User: The target is a PadR N-terminal domain-containing transcription regulator from Thermococcus: MERPNFRGYMKILILDLLKEPKHGYGIMTELEERYGIKLSAGTVYPILASLRKDGLIEVAETGDREKKNYVVTEKGLRYLEEHEEELEEVKKRMHAYRTFLELGGDELKEAFRELFRSIEDLTDEQREELRGTFREFARRIRRILLEGE

The starting design is an 82-residue minibinder: MTLIELILEIARALFPPEPYQILADDFAFMAREEEAAAGGSLTPEELEQEKAELAYEDFFFSLFMYGLDAGRRERRGGRRRR

Modelled complex:
């Protein structure tokens, strides 16, 4: 089974963005603006290194700037053409993810991160409160969706 | 099975058997070039934080995408692309 994963999605999206030369900061900004995804340098540069290793992008030295610009190669353009349906599906899924994050999913994501860090050390009182919270959360979501008009 | 147990079970299934690896040499090289242009560098602690953030982002993203796929299959049970 093909598994969607964050790195694979970001890889093809970044390749598509580099049809126009961009530096690493520009890539991070555009992904956030288009898809609500906040990427750090620690995420972007390994992806750029992978794309460069595969010959899909290259460094373009344009202007007098100290920043490196990256741009898609001819091989990269052909890759995008050959995977056009995959790219469009990725974009569609990323817009759905953005919708989830905009509904407050980003805060929910972080709250779950904190919960997972603490799950083995919860007090009995915390467990009881979380149980009620999760049950109410599930009930409210189901009610909203069943009543949706 | 509780919701928490289900989430943990999904997380174990999705967590890669091989760790998602940031290629240390390529990361340090390219990050250093960008930082020289921007005027900064990553400490070892900051690098570990970036690794942890990436791992969690991949986990949560995958969880969402599997949920999205499951929902699509249920709504489009009669629809096929073969």
């Amino acid at each position: 089974m093909e598994r969607p994963n964050f790195r694979g999605y970001m890889k093809i999206l970044i390749l598509d963005l580099l049809k126009e030369p961009k530096h690493g900061y520009g890539i991070m900004t555009e992904l956030e603006e288009r898809y609500g995804i906040k990427l750090s340098a620690g995420t972007v540069y390994p992806i750029l290194a992978s794309l460069r290793k595969d010959g899909l992008i290259e460094v373009a030295e344009t202007g007098d700037r100290e920043k490196k610009n990256y741009v898609v190669t001819e091989k990269g353009l052909r890759y995008l053409e050959e995977h056009e349906e995959e790219l469009e599906e990725v974009k569609k899924r990323m817009h759905a993810y953005r919708t989830f994050l905009e509904l407050g999913g980003d805060e929910l994501k972080e709250a779950f991160r904190e919960l997972f860090r603490s799950i083995e050390d919860l007090t009995d009182e915390q467990r009881e409160e979380l149980r009620g919270t999760f049950r109410e959360f599930a009930r409210r979501i189901r009610r909203i969706l069943l009543e949706g008009e | 099975m509780t919701l928490i147990e289900l989430i943990l079970e999904i997380a174990r299934a999705l967590f890669p058997p091989e760790p998602y690896q940031i290629l240390a040499d390529d990361f340090a090289f390219m990050a250093r070039e960008e930082e020289a242009a921007a005027g900064g560098s990553l400490t070892p602690e900051e690098l570990e934080q970036e690794k942890a953030e990436l791992a969690y982002e991949d986990f949560f993203f995958s969880l969402f995408m599997y949920g999205l796929d499951a929902g699509r299959r249920e709504r489009r049970g009669g629809r096929r692309r073969r």

Where does it sit?

Expert: Mostly, its third helix lies against the target. Binder Y56, F60, F61, F64 and M65 cover a surface rich in aromatics, including target F6, Y9, Y97, F100 and F116. Binder E53, E57 and D69 form salt bridges with target R113, K109 and R93, respectively. All structures and outcomes here are predictions, untested by experiment.

User: Taking that as the template, how well does it bind after M30E+F60E?

Expert: Probably far less well, so the template stays. Binder M30 rests against target Y45, and binder F60 against target F100 and K109. With two glutamates, the variant has no reliable placement. Putting charges in these packed positions may be costly, but neither change can be blamed separately.

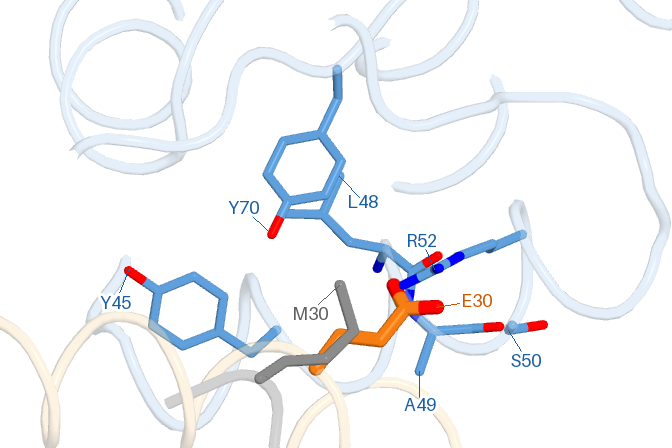
M30E overlaid on the template's pose, with the old side chain gray, the new one orange, and target residues, including Y45, L48 and R52, blue. In every panel, a dashed line is a polar contact in that particular model; a bond that most other predictions lack is treated as absent in the text.

User: Does E34V+E53D favour or disfavour binding?

Expert: It is predicted to favour binding, and this variant becomes the template. Binder V34 gives up the contact with target Y45, while D53 keeps the salt bridge to target R113. The pose shifts, linking binder D26 to target R52 and the binder's A52 backbone to R113. Either change could be responsible.

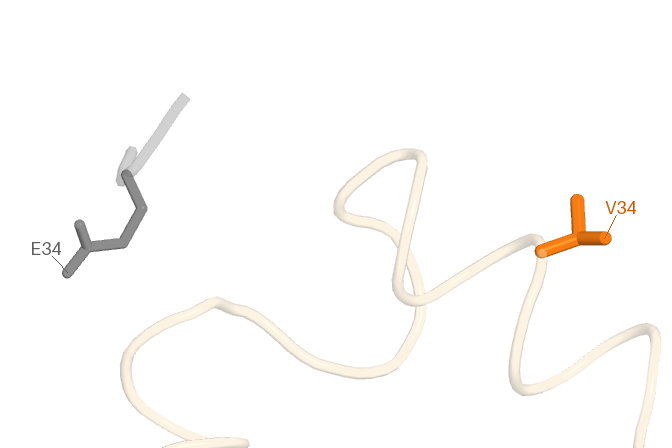
E34V, with no target residue near enough to draw.

User: Quick check on Y56R: gain, loss, or wash?

Expert: A large predicted loss. Binder Y56 lies against target K109, R113 and F116 and hydrogen-bonds to the backbone of the first two. With arginine, no convincing pose emerges, plausibly because a positive charge replaces a ring between two basic residues.

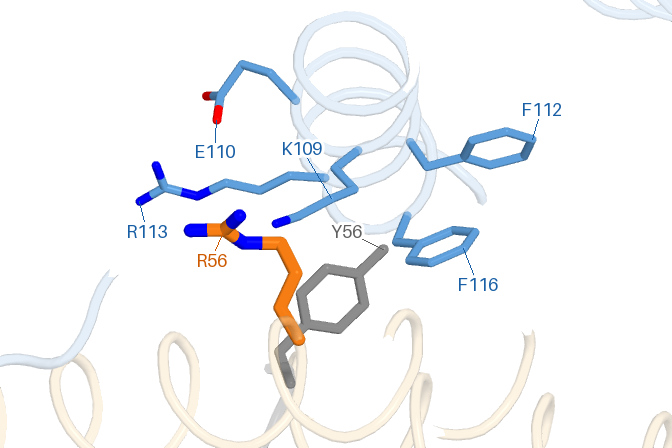
Y56R among target K109, F112, R113 and F116.

User: Is the binder improved by Q49D+E50L?

Expert: It appears not; predicted binding worsens. Binder position 49 loses a glancing contact with target R113, and position 50 its hydrogen bond to target S40. This pair alone cannot show which change hurts, and neither is kept.

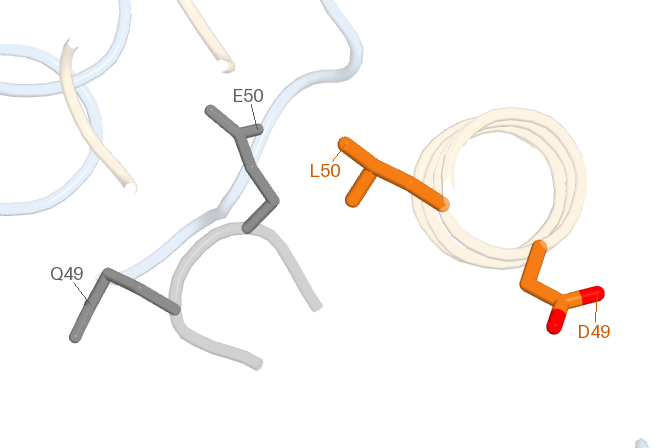
Q49D+E50L, with no target residue within drawing range.

User: How well does it bind after L23F?

Expert: Probably about as well, so L23 stays. This binder leucine only grazes target R52, and phenylalanine finds no lasting partner, although the pose shifts.

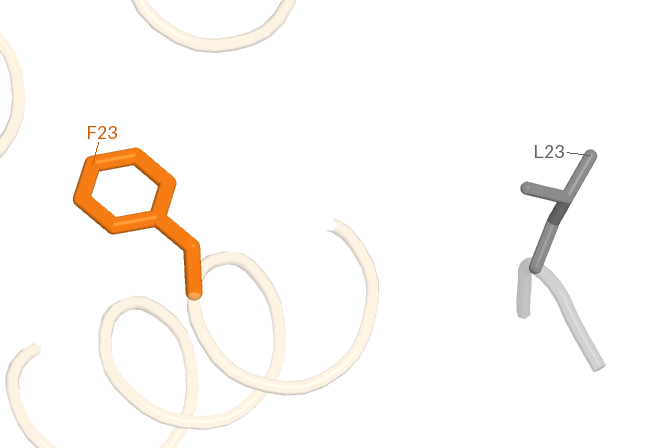
L23F, with no target residue close enough to show.

User: Comment on whether E50Q favours binding.

Expert: It is expected neither to help nor to hurt, and is not adopted. The hydrogen bond to target S40 disappears as the pose shifts. That bond seems dispensable, so its loss alone probably does not explain Q49D+E50L.

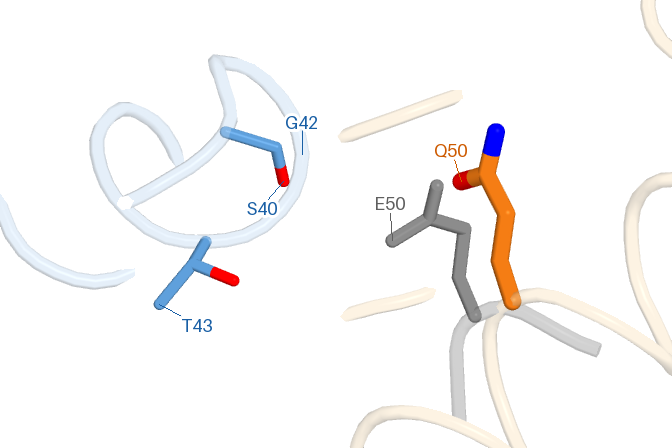
E50Q near target S40, G42 and T43.

User: Is D58E a gain, loss, or wash?

Expert: A predicted wash, leaving the template unchanged. Both acids touch target F6, though glutamate loses the hydrogen bond to its backbone. Extra length with the same charge apparently offers little.

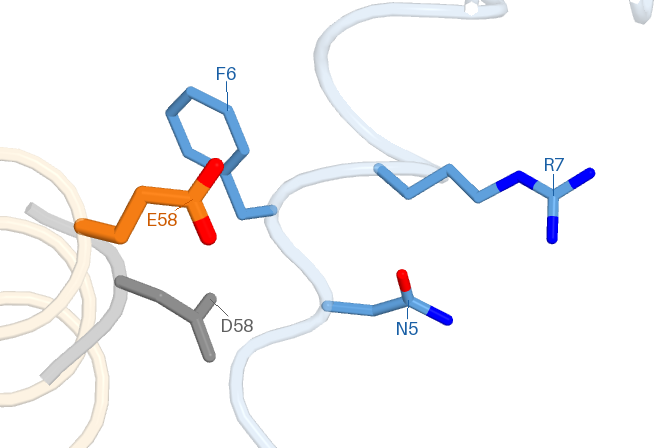
D58E beside target N5, F6 and R7.

User: Does L8E improve the binder?

Expert: It appears not; predicted binding holds level, and L8 stays. Neither residue at this position in the binder's first helix makes steady contact with the target.

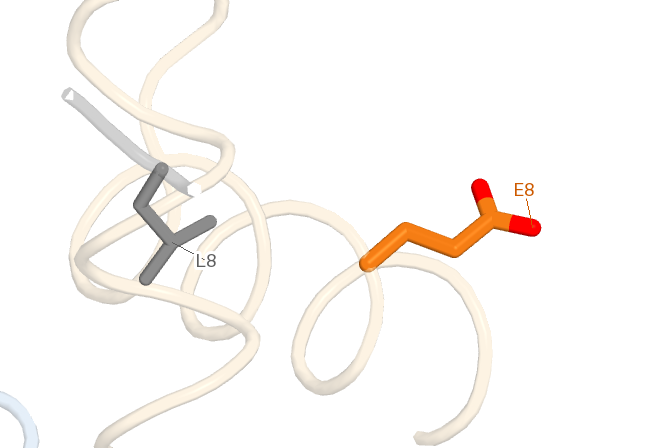
L8E, with no target residue near enough to appear.

User: After L6I, how well does it bind?

Expert: Probably better, and the template now includes it. Binder L6 has no steady partner, whereas I6 meets target F116 and I119 in a shifted pose. Binder M1, L3 and I10 also reach target E120, R117 and F116, respectively, while the salt bridge to target R52 goes. The branching of isoleucine near the backbone may help seat the first helix on this hydrophobic patch.

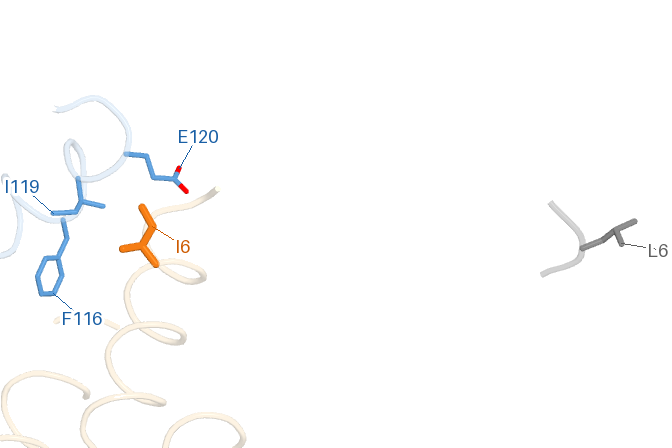
L6I with target F116, I119 and E120.

User: Does D58M favour or disfavour binding?

Expert: It strongly favours predicted binding and joins the template. Methionine touches target F6 as aspartate does, but a nonpolar chain probably suits that ring better than a charge that must shed water. Binder D26 also trades a salt bridge with target R7 for hydrogen bonds to the backbone of target F6 and R7.

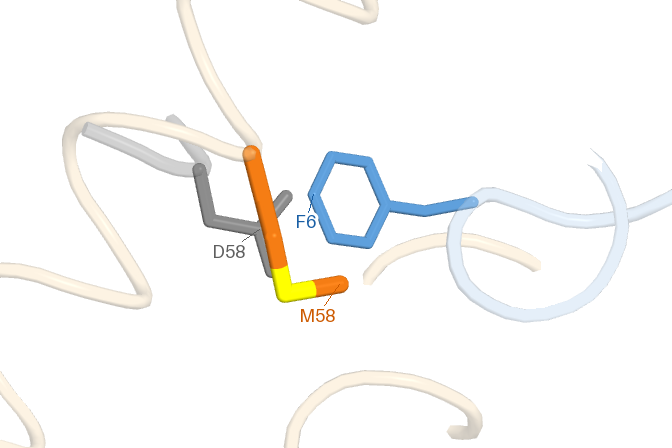
D58M beside target F6.

User: What about F60W+F61I: gain, loss, or wash?

Expert: A wash in the predictions, so both phenylalanines stay. Binder W60 retains target Y97 and K109 and adds F100 and F112. Binder I61 retains target F6 and M94 but exchanges Y9, M10 and V90 for I37 and Y97. The changes may offset each other, or both may simply be tolerated.

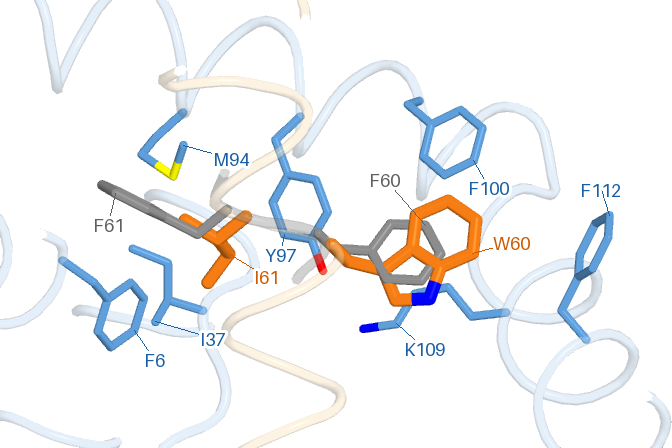
F60W+F61I among target F6, I37, M94, Y97, F100, K109 and F112.

User: Is the binder improved by M30F+Y56D?

Expert: It appears not; modelled binding worsens sharply, and the pair is dropped. Binder F30 keeps target F6 and R7 and adds T43 and I47. Binder D56, however, loses target F116 and the backbone hydrogen bonds, and only brushes target K109 and R113. Given Y56R, losing tyrosine is the likelier cause, though M30F is never tested alone.

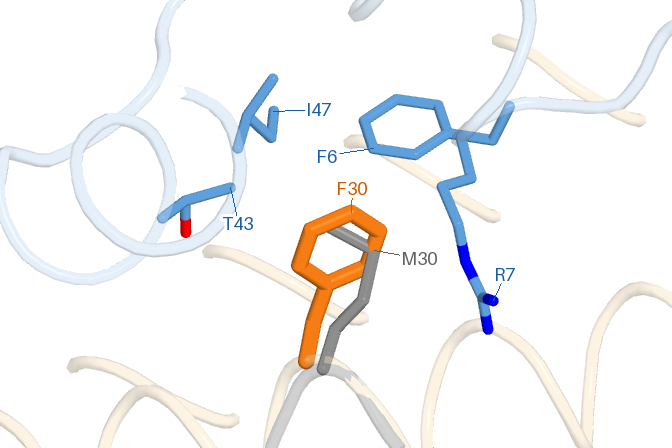
M30F with target F6, R7, T43 and I47.

User: How does it bind after E57D?

Expert: Probably less well, so E57 stays. Both acids pair with target K109, but only glutamate also contacts target K38 and hydrogen-bonds to its backbone. Aspartate, one carbon shorter, seems unable to serve both partners.

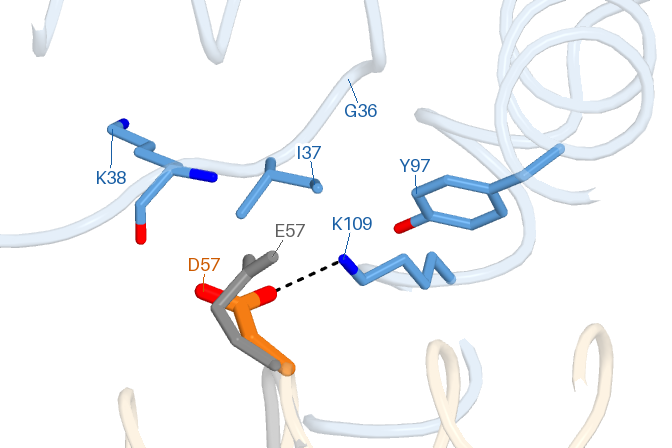
E57D near target I37, K38, Y97 and K109.

User: Does M1Q work for or against binding?

Expert: Neither, by prediction, and the template keeps M1. That binder residue lies against target E120 and makes a backbone hydrogen bond with it, while glutamine scarcely reaches it. This terminal contact seems to matter little.

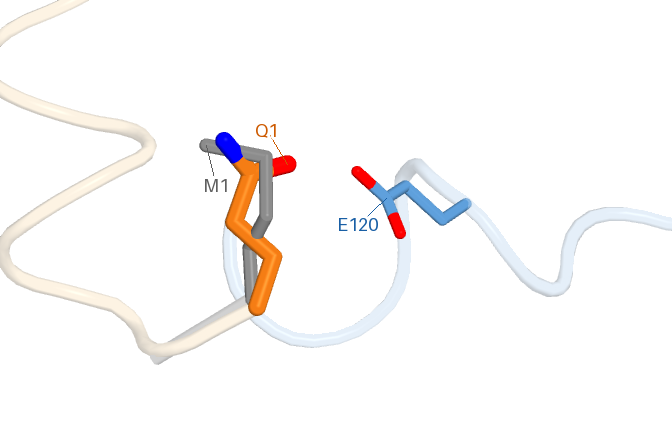
M1Q beside target E120.

User: Gain, loss, or wash for R72E?

Expert: An expected wash, so it is not kept. Binder R72, in a loop, sits near the like charge of target R93. Glutamate removes that potential repulsion but forms no stable contact, perhaps because the loop is mobile.

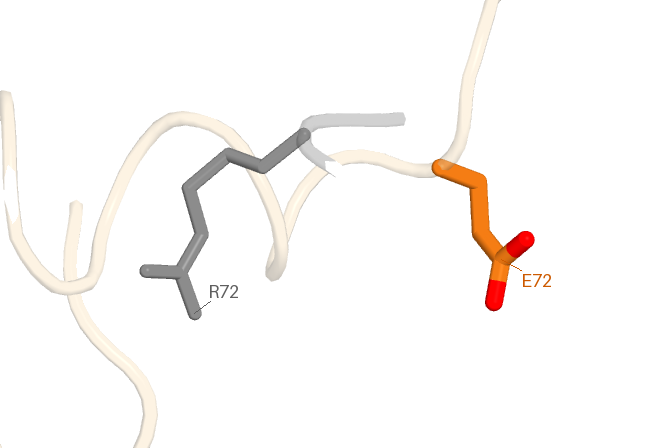
R72E, with no target residue close enough to draw.

User: Does M58V improve the binder?

Expert: It appears not; predicted binding is far worse, and M58 stays. Valine loses target F6, while binder I6 leaves target F116 and binder I22 and D26 lose contacts with target N5. Being nonpolar seems insufficient here: valine is shorter than methionine and less suited to a helix.

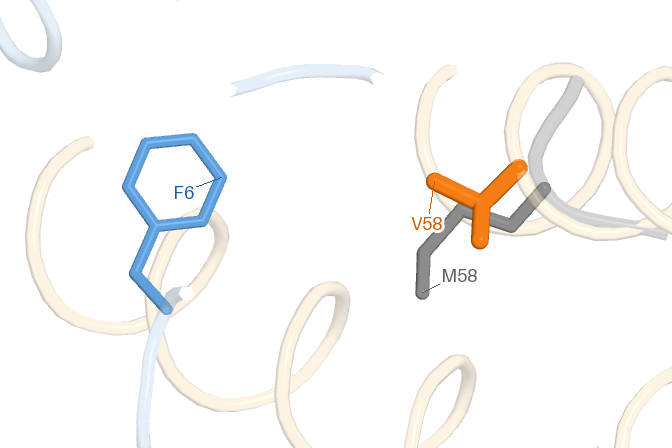
M58V with target F6.

User: Which design is best overall?

Expert: The template carrying L6I+E34V+E53D+D58M, predicted to bind far better than the start: MTLIEIILEIARALFPPEPYQILADDFAFMAREVEAAAGGSLTPEELEQEKADLAYEMFFFSLFMYGLDAGRRERRGGRRRR

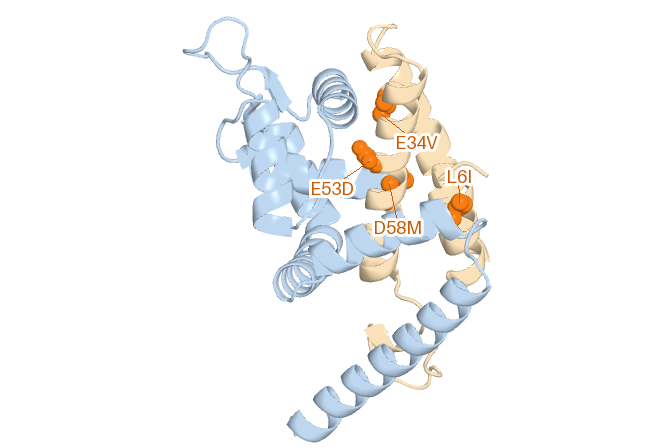
The whole final complex, with the target pale blue, the binder pale orange, and the side chains from L6I+E34V+E53D+D58M as orange spheres.

User: What does this target want from a binder?

Expert: The predictions favour a hydrophobic third helix edged with acids. Binder Y56 lies against target K109, R113 and F116, while binder F60, F61, F64 and M65 cover the surface around target Y9, M94, Y97 and F100. Position 58 does best with methionine, apparently because it is both uncharged and long enough to reach target F6. Binder 57 prefers glutamate, spanning target K38 and K109, and an acid at 53 pairs with target R113.

The other helices extend the interface, with isoleucine at binder 6 against target F116 and I119, and binder D26 hydrogen-bonding to target N5, F6 and R7.

The predictions argue against replacing binder Y56 with a charged residue or shortening E57 or M58. Acids at 30 and 60 also fare badly, though they are only tested together. The single changes tried at binder 1, 8, 23, 50 and 72 make little predicted difference.